Student: The target is a bacterial lipoprotein: MAGSQVGCGQPHGERKARAMTAPDTILVSRDPYAPIVTEHDGRLMYRIYIESGHASFYRDFPVDPDAVRVLRDDAERFYFLFAALHHPYQLSATNLSDAERERTFRTILFAGRDEVEAFMTELDRASNGAVANLLRIFTQADYRQLRAGRWFDMGAGTPAA

The starting nanobody, numbered sequentially like the target, is: QVQLQESGGGLVQPGGSLRLSCAASGSLDDSYSVGWYRQVPGKERELVATIFLGDKTAFADSARGRFTISRGNAKNTVYLQMNNLKPEDTAVYYCWSFNPRTRRPATWGQGTQVTVSS

Co-folded model of the target and the binder:
């Protein structure tokens, strides 16, 4: 249950963290603006931020150990997944169905490179460039190449400056 | 871009405590996350603790149970309380904040040295 911290009347010091849940364990992290993989009581989550005009929030997506291994070892697929999820979850009306979400995770994390590039290109074209643009903002990806359908080895595994 | 300054480091004996402060030039309450990182010479930077919007927290396994992270009453401050310090905690500690509305870049603070030795 989410609560709010109230620090009224405190002359100095700190506000206590809200008593929501026990803290998560960090399993995978990269630069501070990147997604994070966490563990809590055996549950593994891929957490991304989502900016939706009125608010910023995070979204947790369940993952399994095989997915965590890919997210740890392959920085490009790590950021491709972030870009693929960010756009549809900006608006509640465009949230992926369960089947679409499962296909997205399966393809980006486990398919061969050619299939991933075709899939990312499909997503990017359907969003009028939003997928490539997220990678341009948050990585050193060569935006022109992404828009042309080349995704691997274009800098998407390296954080922006 | 928000500017960050770390303070509160120092020399402490094993088993001791330190409280690090992260002071920002602007509010940290609207940041998606504020994190504490540490870097040991010759090693990669490690995320030690983070506090998100809504005050959910996450910690590196090496820090769980010994460190806590909190927001200050001033809206521009976050603290890292470090207890039961060990020689392995010796590092330069940095804070960093992320607000996706600004779209960055991230700005690292100067860092504050923590040294745990007898």
């Amino acid at each position: 249950m989410a609560g709010s911290q109230v620090g009224c009347g405190q002359p100095h010091g700190e506000r206590k963290a809200r008593a929501m849940t026990a803290p998560d364990t960090i399993l995978v992290s990269r630069d501070p603006y990147a997604p994070i993989v966490t563990e809590h009581d055996g549950r593994l989550m891929y957490r991304i931020y989502i900016e939706s005009g009125h608010a910023s929030f995070y979204r947790d997506f369940p993952v399994d150990p095989d997915a965590v291994r890919v997210l740890r070892d392959d920085a490009e697929r790590f950021y491709f997944l972030f870009a693929a999820l960010h756009h549809p979850y900006q608006l509640s009306a465009t949230n992926l169905s369960d089947a679409e979400r499962e296909r997205t995770f399966r393809t980006i994390l486990f398919a061969g490179r050619d299939e991933v590039e075709a899939f990312m290109t499909e997503l990017d074209r359907a969003s009028n460039g939003a997928v490539a643009n997220l990678l341009r903002i948050f990585t050193q990806a060569d935006y022109r190449q992404l828009r042309a359908g080349r995704w691997f080895d274009m800098g998407a595994g390296t954080p922006a400056a | 871009q928000v500017q960050l300054q770390e303070s509160g480091g120092g020399l402490v004996q094993p088993g001791g405590s330190l409280r690090l402060s992260c002071a920002a030039s602007g509010s940290l309450d609207d940041s998606y996350s504020v994190g504490w990182y540490r870097q040991v010479p010759g090693k990669e930077r490690e995320l030690v603790a983070t506090i998100f919007l809504g005050d959910k927290t996450a910690f590196a396994d090496s820090a769980r149970g010994r460190f806590t992270i909190s927001r200050g009453n001033a809206k521009n401050t976050v603290y890292l309380q470090m207890n039961n310090l060990k020689p392995e905690d010796t590092a330069v500690y940095y804070c960093w904040s992320f607000n996706p509305r600004t779209r960055r870049p991230a700005t690292w603070g100067q860092g504050t040295q923590v040294t745990v030795s007898s």

Tutor: Every structure and change in binding here is predicted, not measured.

Student: For the first trial, true or false: P100M binds less tightly than the starting design, our initial reference.

Tutor: True, it is predicted to bind far less tightly. Binder P100, in CDR3, rests against target Y49 and S56, while the methionine variant cannot be placed reliably. The loop may need proline's compact, rigid ring.

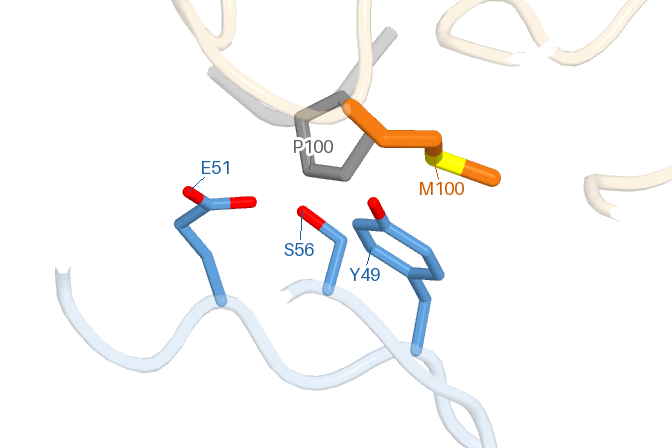
P100M is shown with the old side chain gray, the new one orange, and target Y49, E51 and S56 blue. Each close-up shows one of several predicted models, with close polar atoms joined by dashes; the description keeps to bonds found in a majority of the models.

Student: Is Y32H+S33P+F52I predicted to improve on the reference?

Tutor: Yes, and it becomes the reference. In CDR1, binder Y32 lies against target Y49, F57 and Y58, whereas H32 hydrogen-bonds to target S56. Binder S33 only grazes target P32, but P33 meets target Y33 and Y49, with a backbone hydrogen bond to the former. In CDR2, F52I keeps target Y58 and trades R47 for Y49.

The pose shifts, costing binder D29 and G72 their bonds to target R15, and binder F98 its contact with target Y49. A better CDR1 fit may outweigh those losses, though this trial cannot divide the credit.

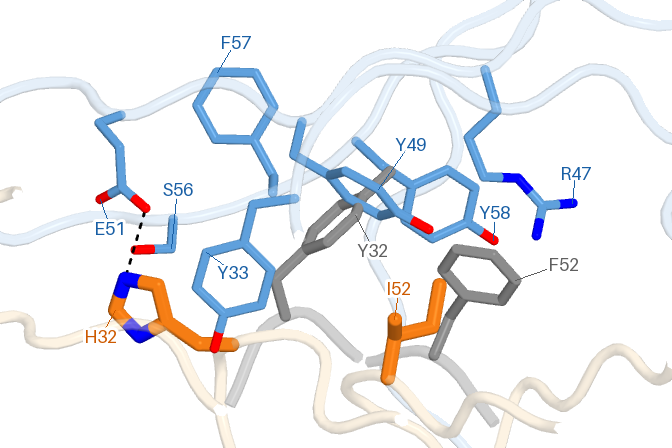
Y32H and F52I are shown with target Y33, R47, Y49, S56 and Y58.

Student: How does P33T+L53Y affect recognition of the target?

Tutor: Predicted recognition suffers badly, and no trustworthy pose emerges. Threonine replaces the proline lying against target Y33 and Y49, while tyrosine adds bulk at a CDR2 position with no steady contact. Either could be responsible.

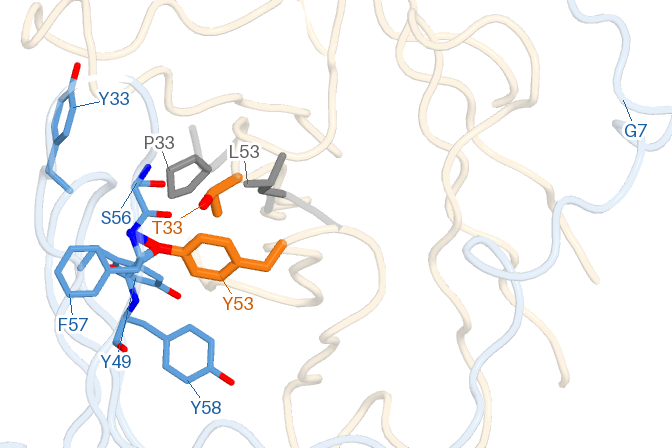
P33T+L53Y is shown with target Y33, Y49, S56 and Y58.

Student: True or false: S31A binds less tightly than the reference.

Tutor: False; it is predicted to bind more tightly, and is carried forward. In CDR1, serine hardly reaches target S56, whereas alanine settles against it. Binder F98 also gains contact with target E51. A methyl group may suit this spot better than a hydroxyl that needs a partner.

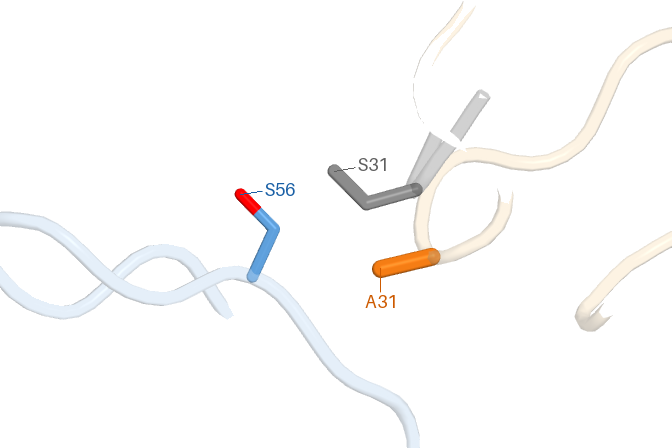
S31A is shown with target S56.

Student: Is P33S an improvement?

Tutor: No, the prediction is a large step backward. Serine touches target Y58 instead of Y33 and Y49, and the backbone hydrogen bond disappears. As the pose shifts, binder H32 loses its hydrogen bond to target S56, and binder I52 and F98 leave target Y49 and E51, respectively. New contacts from binder D61 and P100 do not compensate. Proline probably holds CDR1 in a shape its neighbours depend on.

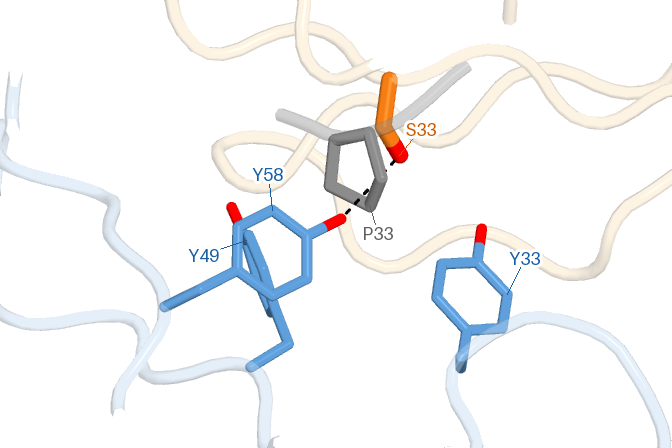
P33S is shown with target Y33, Y49 and Y58.

Student: What does A31P+L53F+R104M do to recognition?

Tutor: Modelled recognition suffers. Binder P31 only brushes target S56, where alanine sits snugly. Binder L53 touches target G7 and C8 in this reference, but F53 merely skims G9. In CDR3, R104M removes a positive charge near target R136 without making a lasting contact. The pose moves and binder H32 loses its hydrogen bond to target S56, which may outweigh any relief from repulsion.

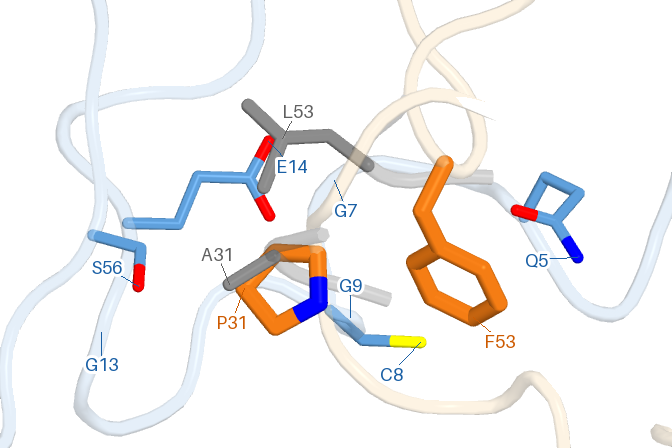
A31P and L53F are shown with target G7, C8, G9 and S56.

Student: True or false: A31P+H32R+F59W binds less tightly than the reference.

Tutor: True, computed binding is far weaker, with no dependable pose. In the reference, binder A31 touches target S56, and binder H32 hydrogen-bonds to target E51 and S56. Binder F59, in CDR2, leans on target P23 and pairs its backbone with D24 and I26. A stiffer backbone or bulkier side chains could upset either patch.

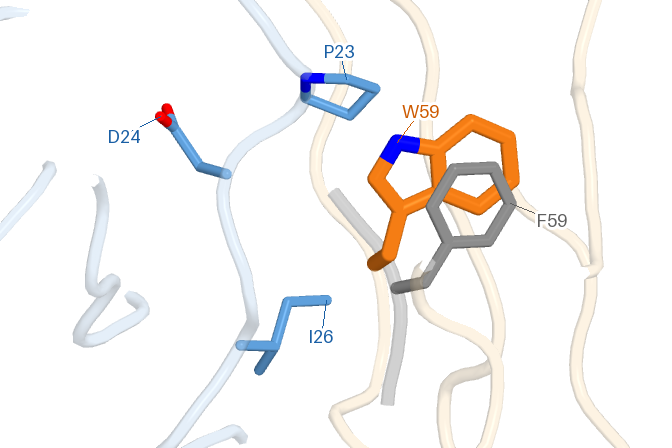
F59W is shown with target P23, D24 and I26.

Student: Does P33A+L53Q+F59Y improve on the reference?

Tutor: No, it is predicted to be much worse. Binder Y59 preserves phenylalanine's contacts, but A33 lets go of target Y33 and Y49. Binder Q53 leaves target G7 and C8, only grazing S56, F57 and Y58. The shifted pose gains contacts with target E14 and R47 but breaks binder H32's hydrogen bond to target S56. The resemblance to P33S suggests the lost proline matters, though it is not isolated here.

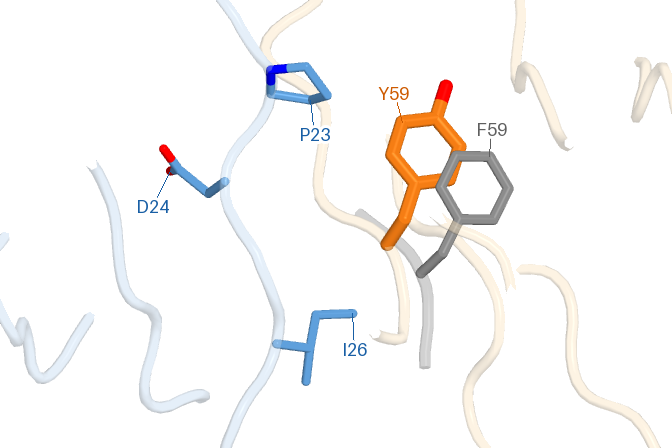
F59Y is shown with target P23, D24 and I26.

Student: How does recognition respond to F59L+W96I?

Tutor: It is predicted to improve, giving a new reference. Binder L59 retains the contact with target P23 and the backbone bonds to D24 and I26. In CDR3, W96 touches target P32 and Y33, while I96 touches only P32. Smaller aliphatic side chains seem sufficient, but the contacts do not explain the gain.

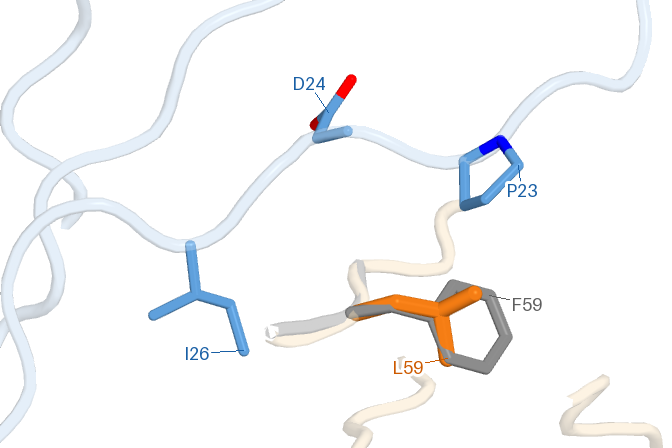
F59L is shown with target P23, D24 and I26.

Student: True or false: T50L+I52Y+F98Y binds less tightly than the reference.

Tutor: True, weaker binding is expected. Binder position 50, in CDR2, stays marginal, still skimming target I36 but no longer I26. Binder Y52 keeps target Y58 and adds a hydrogen bond to R47. In CDR3, F98Y keeps target Y33 and exchanges F138 for P32 and Y49. The pose shifts: binder S97 and P100 gain contacts, but A31 leaves target S56 and binder K56 leaves target Y58. The added bulk may displace a better arrangement.

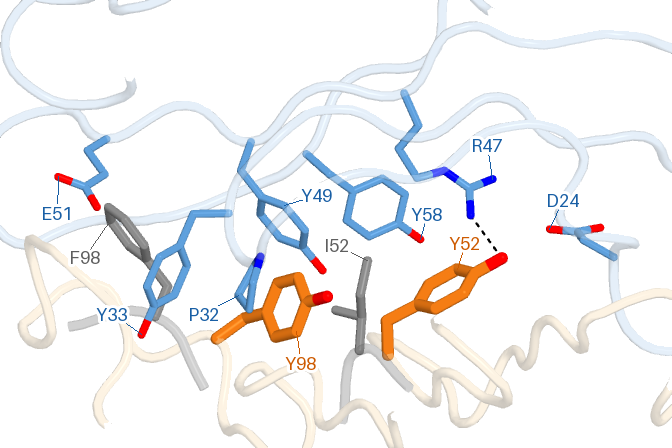
I52Y and F98Y are shown with target P32, Y33, R47, Y49 and Y58.

Student: Is L53G+F98Y+R103S predicted to be an improvement?

Tutor: Yes, and all three mutations are kept. Binder position 53 has no stable contact before or after. Binder Y98 keeps target Y33 and moves from F138 to E51. In CDR3, R103S gives up a salt bridge to target E51 and most of its contact with I137. Removing arginine may make room for tyrosine beside E51. Since F98Y also appears in a losing trial, it cannot be credited alone.

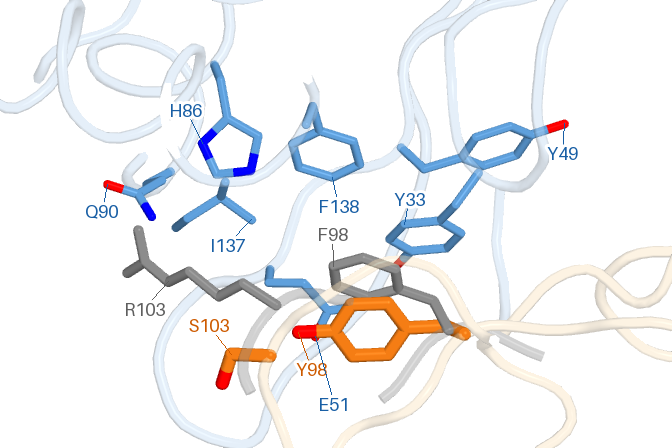
F98Y and R103S are shown with target Y33, E51, I137 and F138.

Student: What is the effect of L59P on recognition?

Tutor: Predicted recognition falls sharply, and the binder's placement becomes uncertain. Binder L59 touches target P23 and pairs backbone to backbone with D24 and I26. Proline lacks an amide hydrogen and fits strands poorly, so it probably disrupts a pairing that phenylalanine, tyrosine and leucine all allow.

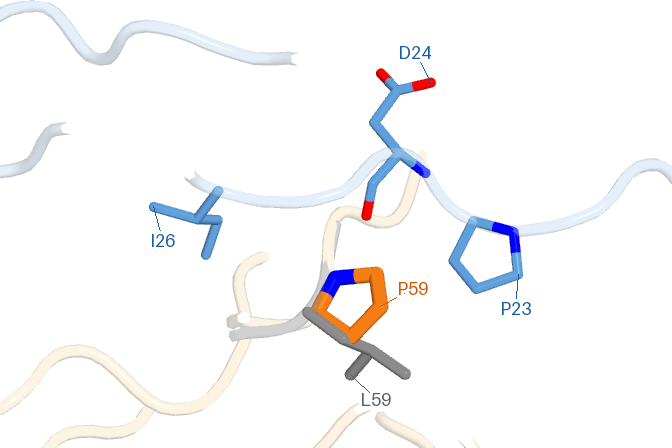
L59P is laid onto the reference pose, with target P23, D24 and I26.

Student: True or false: I96M binds less tightly than the reference.

Tutor: True, modelled binding is weaker. Both side chains rest on target P32, and binder R104 is no longer close to the like charge of target R136, so the contacts do not explain the loss. Branched isoleucine may simply fit better than flexible methionine.

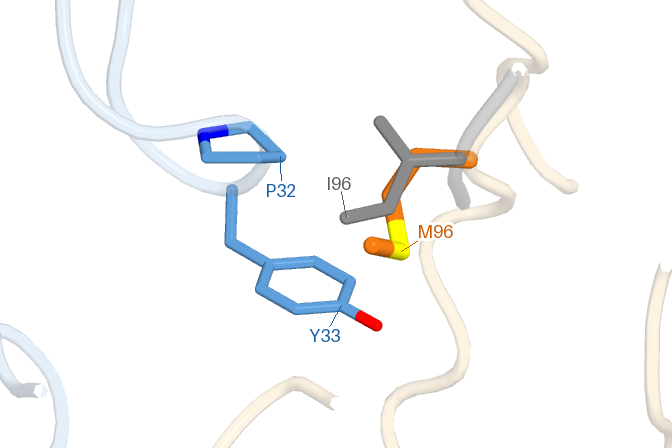
I96M is shown with target P32 and Y33.

Student: Does K56D+T57Y+A58V improve on the reference?

Tutor: No, it is a large predicted setback, without a credible pose. In the reference's CDR2, K56 forms a salt bridge with target D24 and touches Y58, although it lies near positive R47. Binder T57 bonds to the backbone of target D24, and binder A58 nestles against target D24 and I26. Aspartate might repel D24, and the larger neighbours might crowd the paired strands.

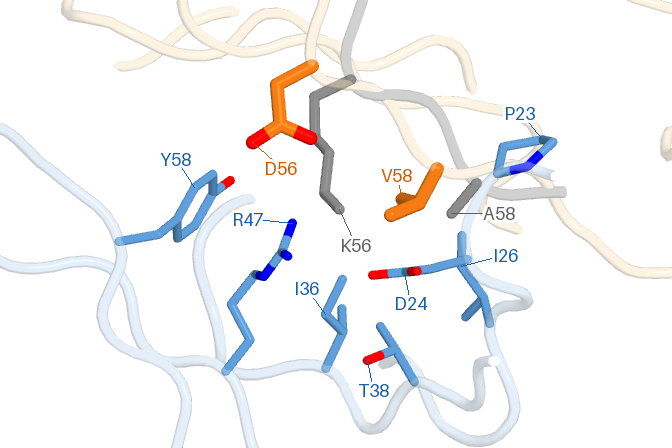
K56D and A58V are shown with target D24, I26, R47 and Y58.

Student: How does P33T+D55G+K56P affect recognition?

Tutor: Computed recognition suffers greatly. Binder T33 keeps target Y49 but loses Y33. In CDR2, D55G drops a faint contact with target A19, and K56P keeps target Y58 but forfeits the D24 salt bridge. In the altered pose, binder A106 reaches target P32, while binder H32 separates from target S56. Damage to both loops may contribute.

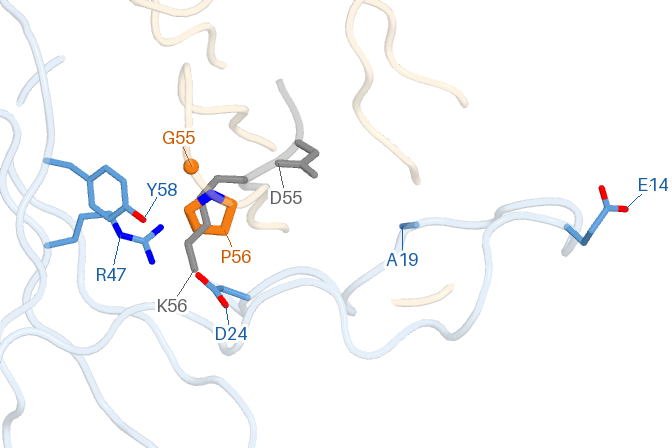
D55G and K56P are shown with target A19, D24, R47 and Y58.

Student: Which design is best overall?

Tutor: The one carrying S31A+Y32H+S33P+F52I+L53G+F59L+W96I+F98Y+R103S. It is predicted to bind far better than the start, with a confidently modelled interface.

Its sequence is: QVQLQESGGGLVQPGGSLRLSCAASGSLDDAHPVGWYRQVPGKERELVATIIGGDKTALADSARGRFTISRGNAKNTVYLQMNNLKPEDTAVYYCISYNPRTSRPATWGQGTQVTVSS

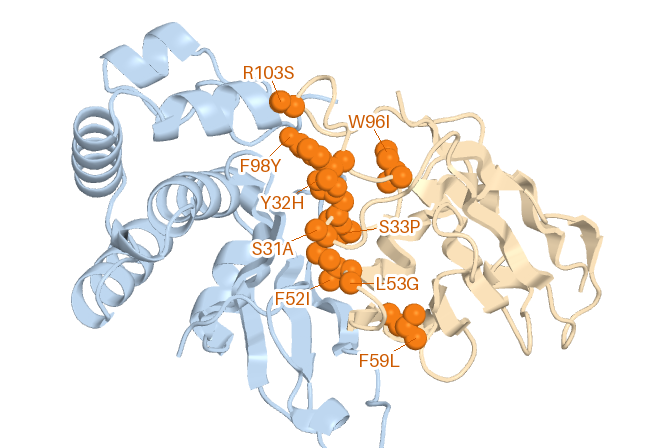
The final complex is shown with the target pale blue, the binder pale orange, and side chains that differ from the start as orange spheres.

Student: What does this target want from a binder?

Tutor: The predictions favor a compact, rigid CDR1: alanine at 31 against target S56, histidine at 32 hydrogen-bonding to target E51 and S56, and proline at 33 against target Y33 and Y49. Single mutations support the alanine and proline directly.

In CDR2, they favor backbone pairing from binder 57 and 59 to target D24 and I26, with lysine at 56 for the salt bridge, a small residue at 58 and leucine at 59. Isoleucine at binder 52 meets target Y49 and Y58, and tyrosine at binder 98 meets target Y33 and E51. These side-chain preferences rest mostly on combined mutations. Target P32 is best served by isoleucine at binder 96, alongside framework Y37 and W108.

The predictions disfavor replacing binder P33, putting proline at 59, or using methionine at 96 or 100. They also warn against gaining contacts elsewhere at the cost of CDR1's hold on target S56.